# Single Replacements in a Minibinder Against L-Xylulose Reductase

Target, L-xylulose reductase: MTGCRHRLDEALQRSKPCPGVETVCVDLGDWEATERALGSVGPVDLLVNNAAVALLQPFLEVTKEACDTSFDVNLRAVIQVSQIVARGLIARGARGSIVNVSSQASQRALTNHSVYCATKGAMDMLTKVMALELGPHKLDALPPDFSETQRLIRQPGRRGEPWGGARRNRTPRPDC

Starting minibinder: MSKREKQIEEIMEALKQYLTEEEVETVRRAIEKALEKYPDADGIKAILVFDPNGAYVVLFNKSN

Predicted structure:
Amino acid sequence: MTGCRHRLDEALQRSKPCPGVETVCVDLGDWEATERALGSVGPVDLLVNNAAVALLQPFLEVTKEACDTSFDVNLRAVIQVSQIVARGLIARGARGSIVNVSSQASQRALTNHSVYCATKGAMDMLTKVMALELGPHKLDALPPDFSETQRLIRQPGRRGEPWGGARRNRTPRPDC
Amino acid sequence: MSKREKQIEEIMEALKQYLTEEEVETVRRAIEKALEKYPDADGIKAILVFDPNGAYVVLFNKSN
């Protein structure tokens, strides 16, 4: 996986300035750096949390490092970024929405995905609790629309690993 | 095409420089769903926050 600076540098070399899009590079697993970076971006009204790393390991070979990274980025960062955005909205008296993107891995057991699936399952419950607690502040916490995320479940012709791409014979049947 | 729909398309096109087409479509669906509840939002700006491991979040603020 190339680092965020490398991907950003490549885009800057090949693209024209794009009005309406600003980019920030920060390690989402670093609580203090994330807080500093988001503290300077101005008011935020809508948040899409799609932070996900898929460090695939057989269950009996899961390492502490892959587990910690996965939870820090896929779950804790979502909590932190959502807190920052929600607190800002409440302080401004503004309405807003937080969308937590999930995947079929939150609802389906996949080989070598134990930690990844666990983080996505936790994300689904986190979204429900956020909706319950933020509703009184006129803030929505939304799961992905089931119809909008169904394409991941219907992956035509593919049954491989959702991330990492190591397994090739996992293509879903066309009618799924 | 409305001003907001045009801005969303421009943002999605710009995001293709950083994200795969599947990732862009996921963000598009999320922002469109969120904006159904805020029909009065006049304009939008995206802030893409990248992580060294390739993870990201997308923040939007209203331009007004």

All structures and effects on binding described here were computed predictions, not measurements.

## Variant 1: Ala55Lys

The Ala55Lys variant was classified as reducing predicted affinity. Ala55, in the binder's second strand, had rested against target Ala51 and Ala52. The lysine instead lay against target Asp27 and formed a backbone hydrogen bond with it, and the binder adopted a different pose. A long, charged side chain probably did not fit where the methyl group had sat. The starting design remained the parent sequence.

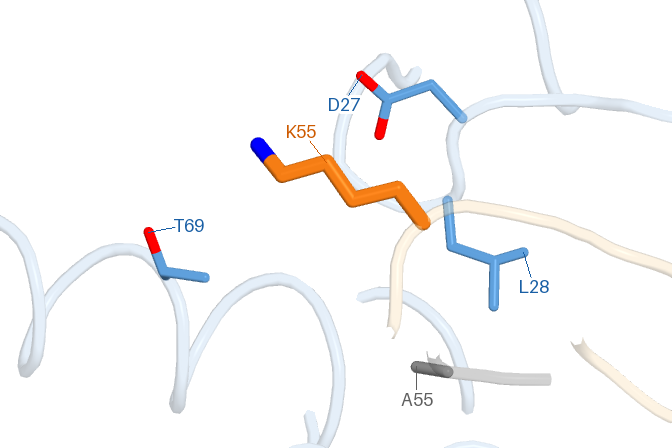
Ala55Lys near target Asp27, Leu28 and Thr69, with the old binder laid onto the new pose (old side chain gray, new side chain orange, target residues blue). Here and below, any dashes link polar atoms that lie close in one sampled model; the text goes by what most predictions agree on, which may be fewer bonds.

## Variant 2: Lys62Leu

The binder carrying Lys62Leu was predicted to outperform the parent sequence. In the second strand, Lys62 had touched target Asp45 and hydrogen-bonded to it through the backbone. Leucine preserved these interactions and also reached target Leu46, suggesting that a nonpolar partner for Leu46 was worth more than a positive charge near Asp45. Elsewhere, binder Asn61 gained a hydrogen bond to target Asp45, while binder Lys45 lost its salt bridge to target Glu22. Lys62Leu was carried forward.

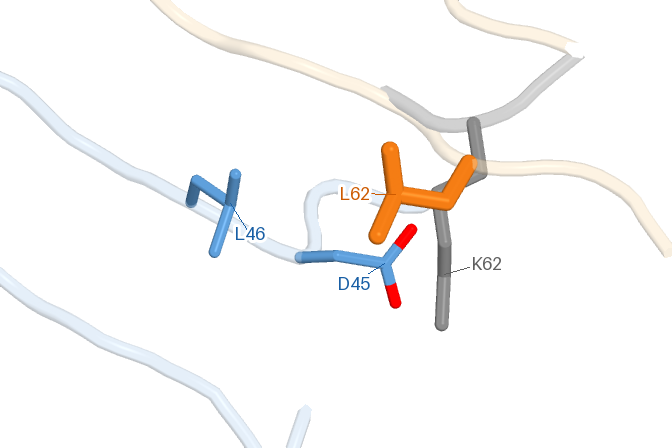
Lys62Leu beside target Asp45 and Leu46.

## Variant 3: Ile47Thr

With Ile47Thr, predicted binding held about level. Ile47, in the binder's first strand, had contacted target Glu22 and Val41, whereas the smaller, more polar threonine retained only Glu22. The nonpolar contact with Val41 therefore appeared dispensable at this position. The parent sequence kept isoleucine.

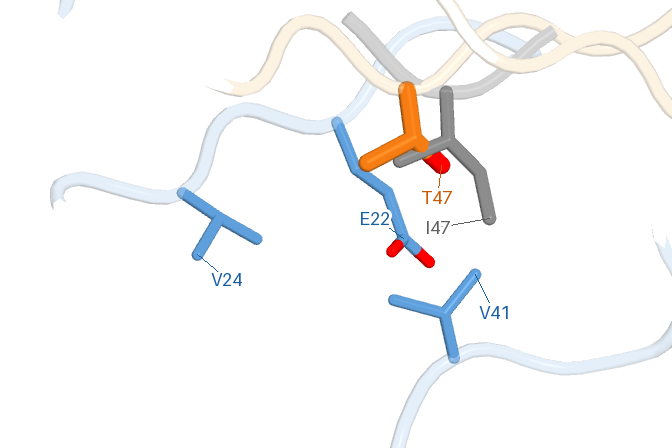
Ile47Thr with target Glu22, Val24 and Val41.

## Variant 4: Ala46Leu

Ala46Leu amounted to a setback in predicted binding. Both residues made the same backbone hydrogen bonds from the binder's first strand to target Gly20 and Glu22, so the larger side chain found no new partner. Its bulk may have been awkward beside the paired strands, although the direct contacts did not explain the decline. The replacement was discarded.

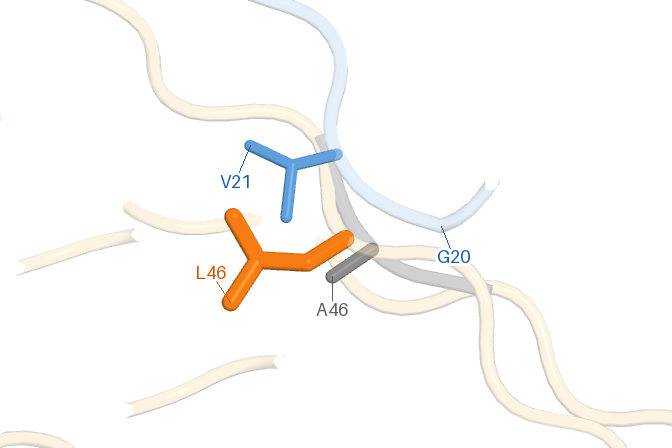
Ala46Leu beside target Gly20 and Val21.

## Variant 5: Tyr56Phe

Carrying Tyr56Phe, the binder was expected to attach more firmly. Tyr56, in the second strand, had lain against target Asn50, pairing with its backbone and making a further hydrogen bond to it. Phenylalanine kept the packing and backbone pairing but gave up that further bond.

Since the residues differ only by a hydroxyl group, one interpretation is that the hydroxyl's bond did not repay the cost of removing it from water. Tyr56Phe joined Lys62Leu in the parent sequence.

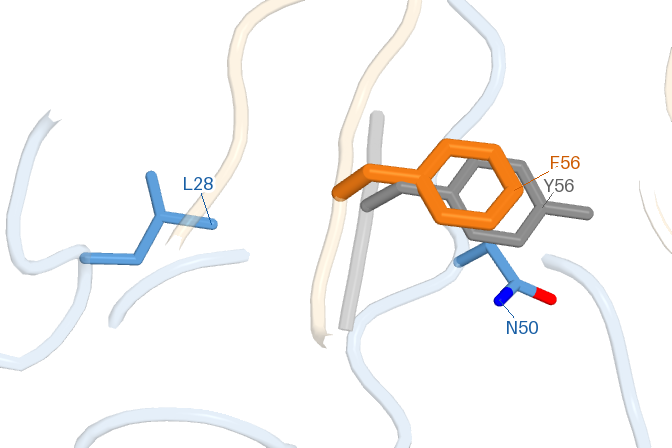
Tyr56Phe with target Leu28 and Asn50.

## Variant 6: Leu19His

The Leu19His variant was classified as greatly reducing predicted affinity. Leu19, in the loop after the binder's first helix, had only grazed target Arg7, and histidine made no steady contact with the target. Nearby, however, binder Ala14 lost contact with target Cys18 and Val21, and binder Tyr18 with target Thr23. Leucine may have helped hold the helix in place, a role less suited to a polar ring. Leu19 was retained.

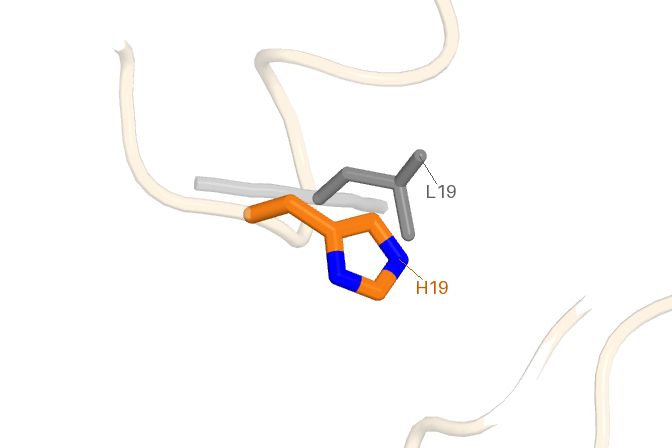
Leu19His with the old binder laid onto the new pose and no target residue close enough to be drawn.

## Variant 7: Asn61Arg

The binder carrying Asn61Arg roughly matched the parent sequence in modelled binding. Asn61, in the second strand, had hydrogen-bonded to target Asp45 and to the backbone of target Pro43. Arginine bonded to the backbone of target Val41 and Pro43, apparently exchanging one polar arrangement for another of similar value. It was not adopted.

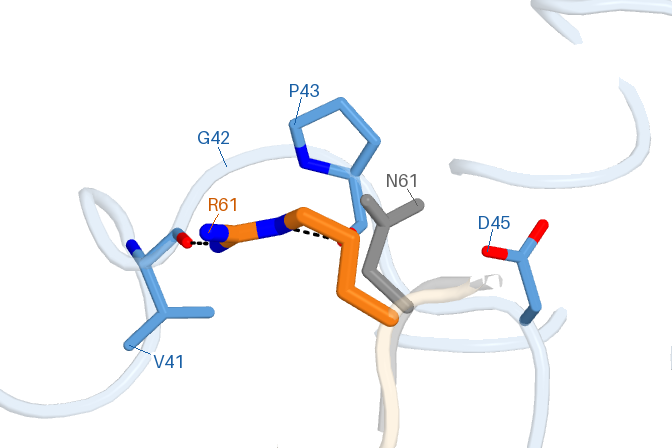
Asn61Arg near target Val41, Gly42, Pro43 and Asp45.

## Variant 8: Phe60Tyr

With Phe60Tyr, predicted binding worsened sharply. Either ring, projecting from the second strand, lay against target Leu46, and the backbone bonds to target Asp45 and Leu46 persisted. The pose shifted, however, and binder Tyr38 lost contact with target Arg95, as did binder Leu59 with target Val41. The added hydroxyl was plausibly hard to accommodate in these nonpolar surroundings. The parent sequence kept Phe60.

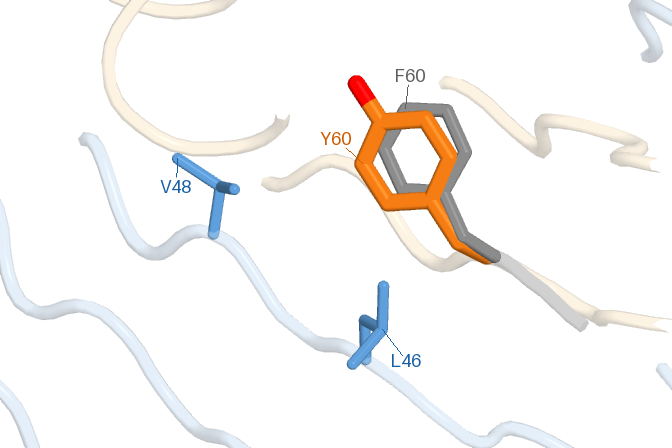
Phe60Tyr beside target Leu46 and Val48.

## Variant 9: Leu62Lys

Leu62Lys amounted to a large setback in predicted binding. Restoring the original lysine, now in the presence of binder Phe56, preserved the interactions with target Asp45 but removed the contact with target Leu46. This mirrored variant 2 and strengthened the inference that position 62 benefited from nonpolar packing against Leu46. Leucine stayed in the parent sequence.

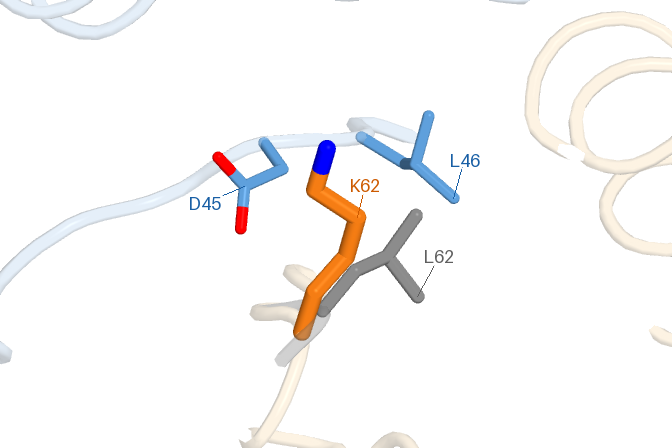
Leu62Lys beside target Asp45 and Leu46.

## Variant 10: Ile47Val

Carrying Ile47Val, the binder was expected to attach about as firmly as before. Valine, one carbon smaller, still reached target Glu22 and Val41. Isoleucine, valine and threonine all branch at the beta carbon and favor strand conformations, which may explain their similar performance here. The parent sequence was unchanged.

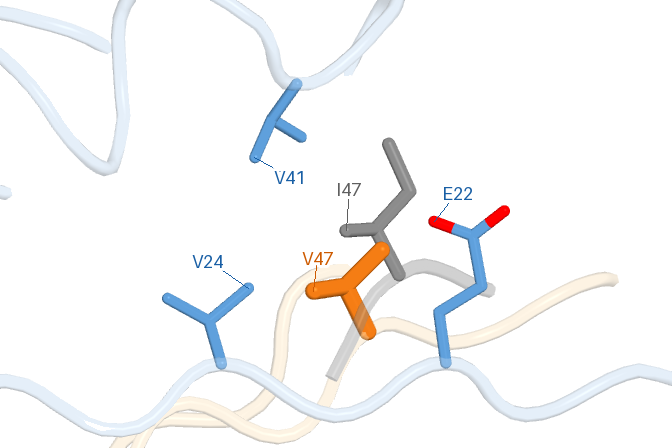
Ile47Val with target Glu22, Val24 and Val41.

## Variant 11: Asn53Arg

The Asn53Arg variant was classified as neutral for predicted affinity. Asn53, in the loop between the binder's strands, had touched target Val53. Arginine kept that contact, reached target Thr69 and formed a salt bridge with target Asp27. The costs of desolvating the charges and ordering a flexible side chain may have offset these additions. The replacement was not retained.

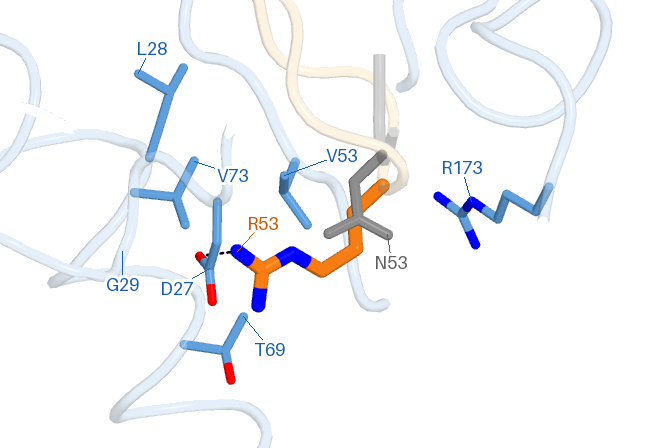
Asn53Arg among target residues including Asp27, Val53 and Thr69.

## Variant 12: Phe50Leu

The binder carrying Phe50Leu was predicted to bind about as well as the parent sequence. Leucine maintained the first strand's backbone hydrogen bonds to target Val24 and Val26 and added a contact with target Leu8. The position seemed to contribute through strand pairing without requiring an aromatic ring. Phe50 remained in place.

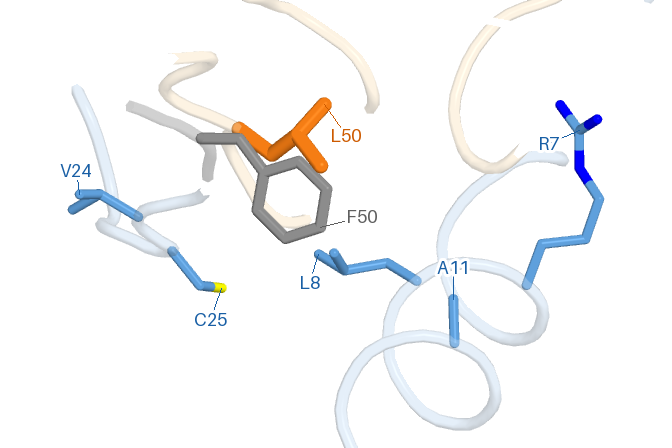
Phe50Leu near target Arg7, Leu8, Ala11, Val24 and Cys25.

## Variant 13: Asp51Trp

With Asp51Trp, predicted binding held roughly steady. Asp51, at the end of the first strand, had sat near the like-charged target Asp27 while touching target Leu28 and hydrogen-bonding to its backbone. Tryptophan instead lay along target Cys25, Val26 and Asp27 in a shifted pose. Relief of repulsion and new packing may have balanced the lost interactions with Leu28. The parent sequence kept aspartate.

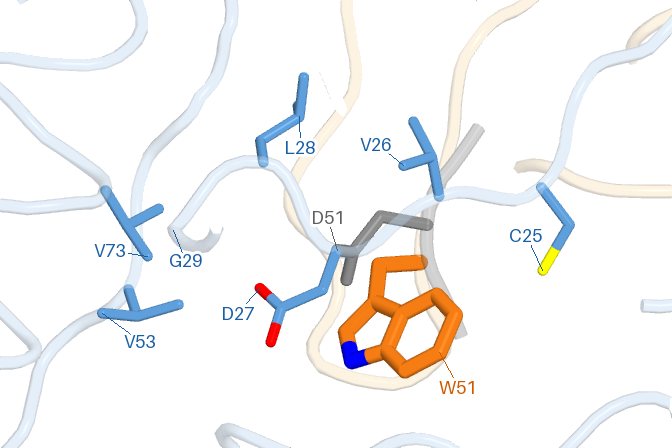
Asp51Trp among target residues including Cys25, Val26, Asp27 and Leu28.

## Variant 14: Asn61Ile

Asn61Ile amounted to a neutral change in predicted binding. Isoleucine gave up the asparagine's hydrogen bonds and only brushed target Val41, Pro43, Val44 and Asp45. Together with Asn61Arg, this suggested that the bond to Asp45 was not essential, even though it had appeared with Lys62Leu and vanished in several poorer variants. Asn61 was retained.

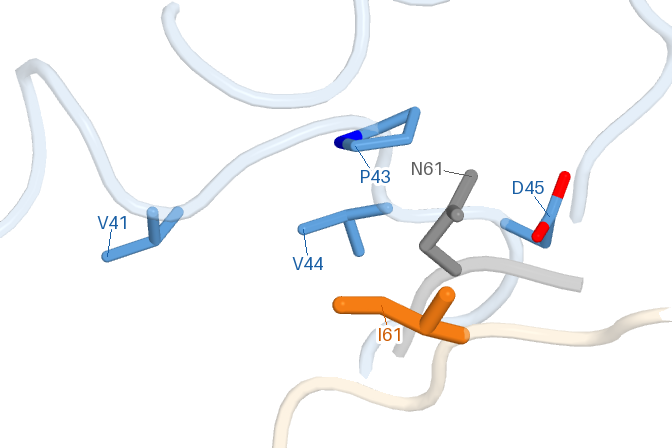
Asn61Ile near target Val41, Pro43, Val44 and Asp45.

## Variant 15: Pro52Lys

Carrying Pro52Lys, the binder was expected to attach with much the same firmness. Pro52, in the loop between the strands, had made only glancing contact with target Val26 and Asp27. Lysine made similarly faint contact with target Met1 and Cys4, so neither side chain appeared to contribute much. The replacement was not carried forward.

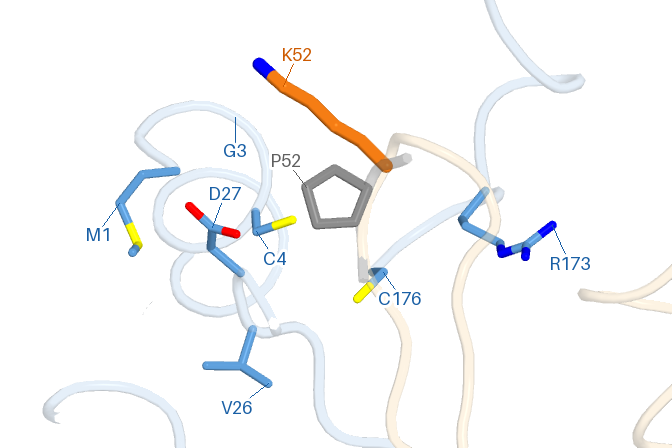
Pro52Lys among target residues including Met1, Cys4, Val26 and Asp27.

## Variant 16: Ala55Leu

The Ala55Leu variant was classified as reducing predicted affinity. In the parent sequence, Ala55 touched target Ala51, and leucine extended this to target Leu28 and Val73. Farther along the strand, binder Leu59 lost contact with target Val41. Because both lysine and leucine fared worse than alanine, size seemed a likelier cause than charge alone, despite the added nonpolar contacts. Alanine was kept.

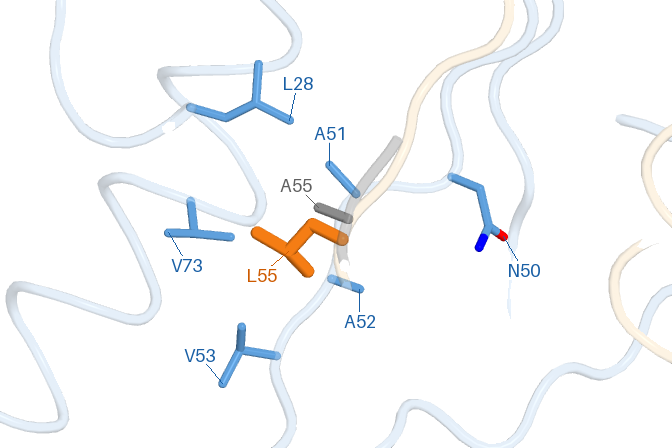
Ala55Leu among target residues including Leu28, Ala51 and Val73.

## Variant 17: Gln17Asn

The binder carrying Gln17Asn approximately matched the parent sequence in computed binding. Gln17, in the first helix, had hydrogen-bonded to target Ser15 and the backbone of target Lys16. The shorter asparagine lost these bonds and settled against target Cys18 as the pose shifted. The bonds thus appeared to be minor or replaceable. The parent sequence was unchanged.

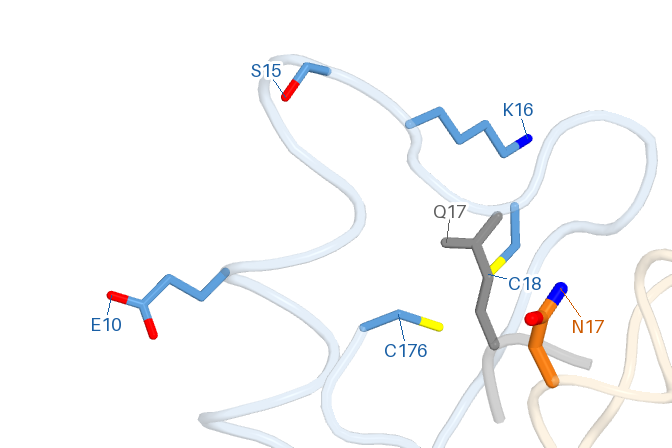
Gln17Asn among target residues including Ser15, Lys16 and Cys18.

## The final design: Tyr56Phe/Lys62Leu

The best design carried Tyr56Phe/Lys62Leu. Its predicted binding was far better than that of the starting minibinder, and its interface was modelled with confidence.

Final sequence: MSKREKQIEEIMEALKQYLTEEEVETVRRAIEKALEKYPDADGIKAILVFDPNGAFVVLFNLSN

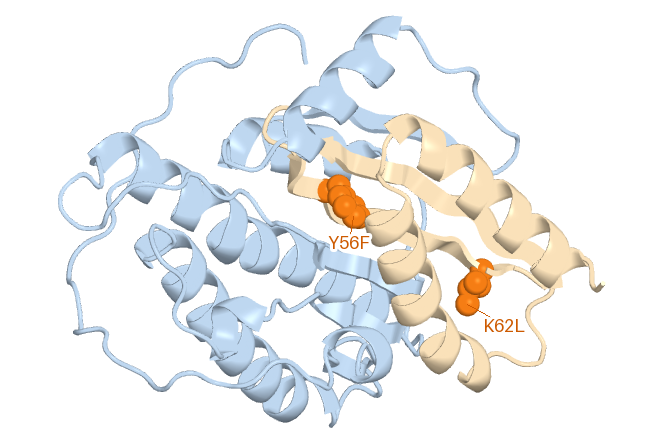
The final complex, with the target pale blue, the binder pale orange and the side chains of Tyr56Phe/Lys62Leu as orange spheres.

## What the target wants from a binder

The predictions favored a binder that paired its strands with the target's backbone. Binder Ala46, Leu48 and Phe50 bonded along target Gly20 to Val26, while binder Phe56, Val58 and Phe60 bonded along target Asp45 to Asn50. Target Leu46 formed a nonpolar focus, contacted by binder Ala34, Leu35, Tyr38, Phe60 and Leu62. Salt bridges joined binder Glu23 to target Arg7 and binder Lys37 to target Asp140, although no variant tested their value.

Among the binder side chains compared, the predictions favored nonpolar leucine at 62, phenylalanine at 56 and 60, and small alanine at 46 and 55. They also favored leucine at 19, possibly as support for the first helix. Binder positions 17, 47, 50, 51, 52, 53 and 61 tolerated the replacements tried, but even a new salt bridge or a larger ring brought no clear gain there.

The changes to avoid, according to the predictions, were a ring hydroxyl at 56 or especially 60, lysine at 62, added bulk at 46 or 55, and histidine in place of Leu19.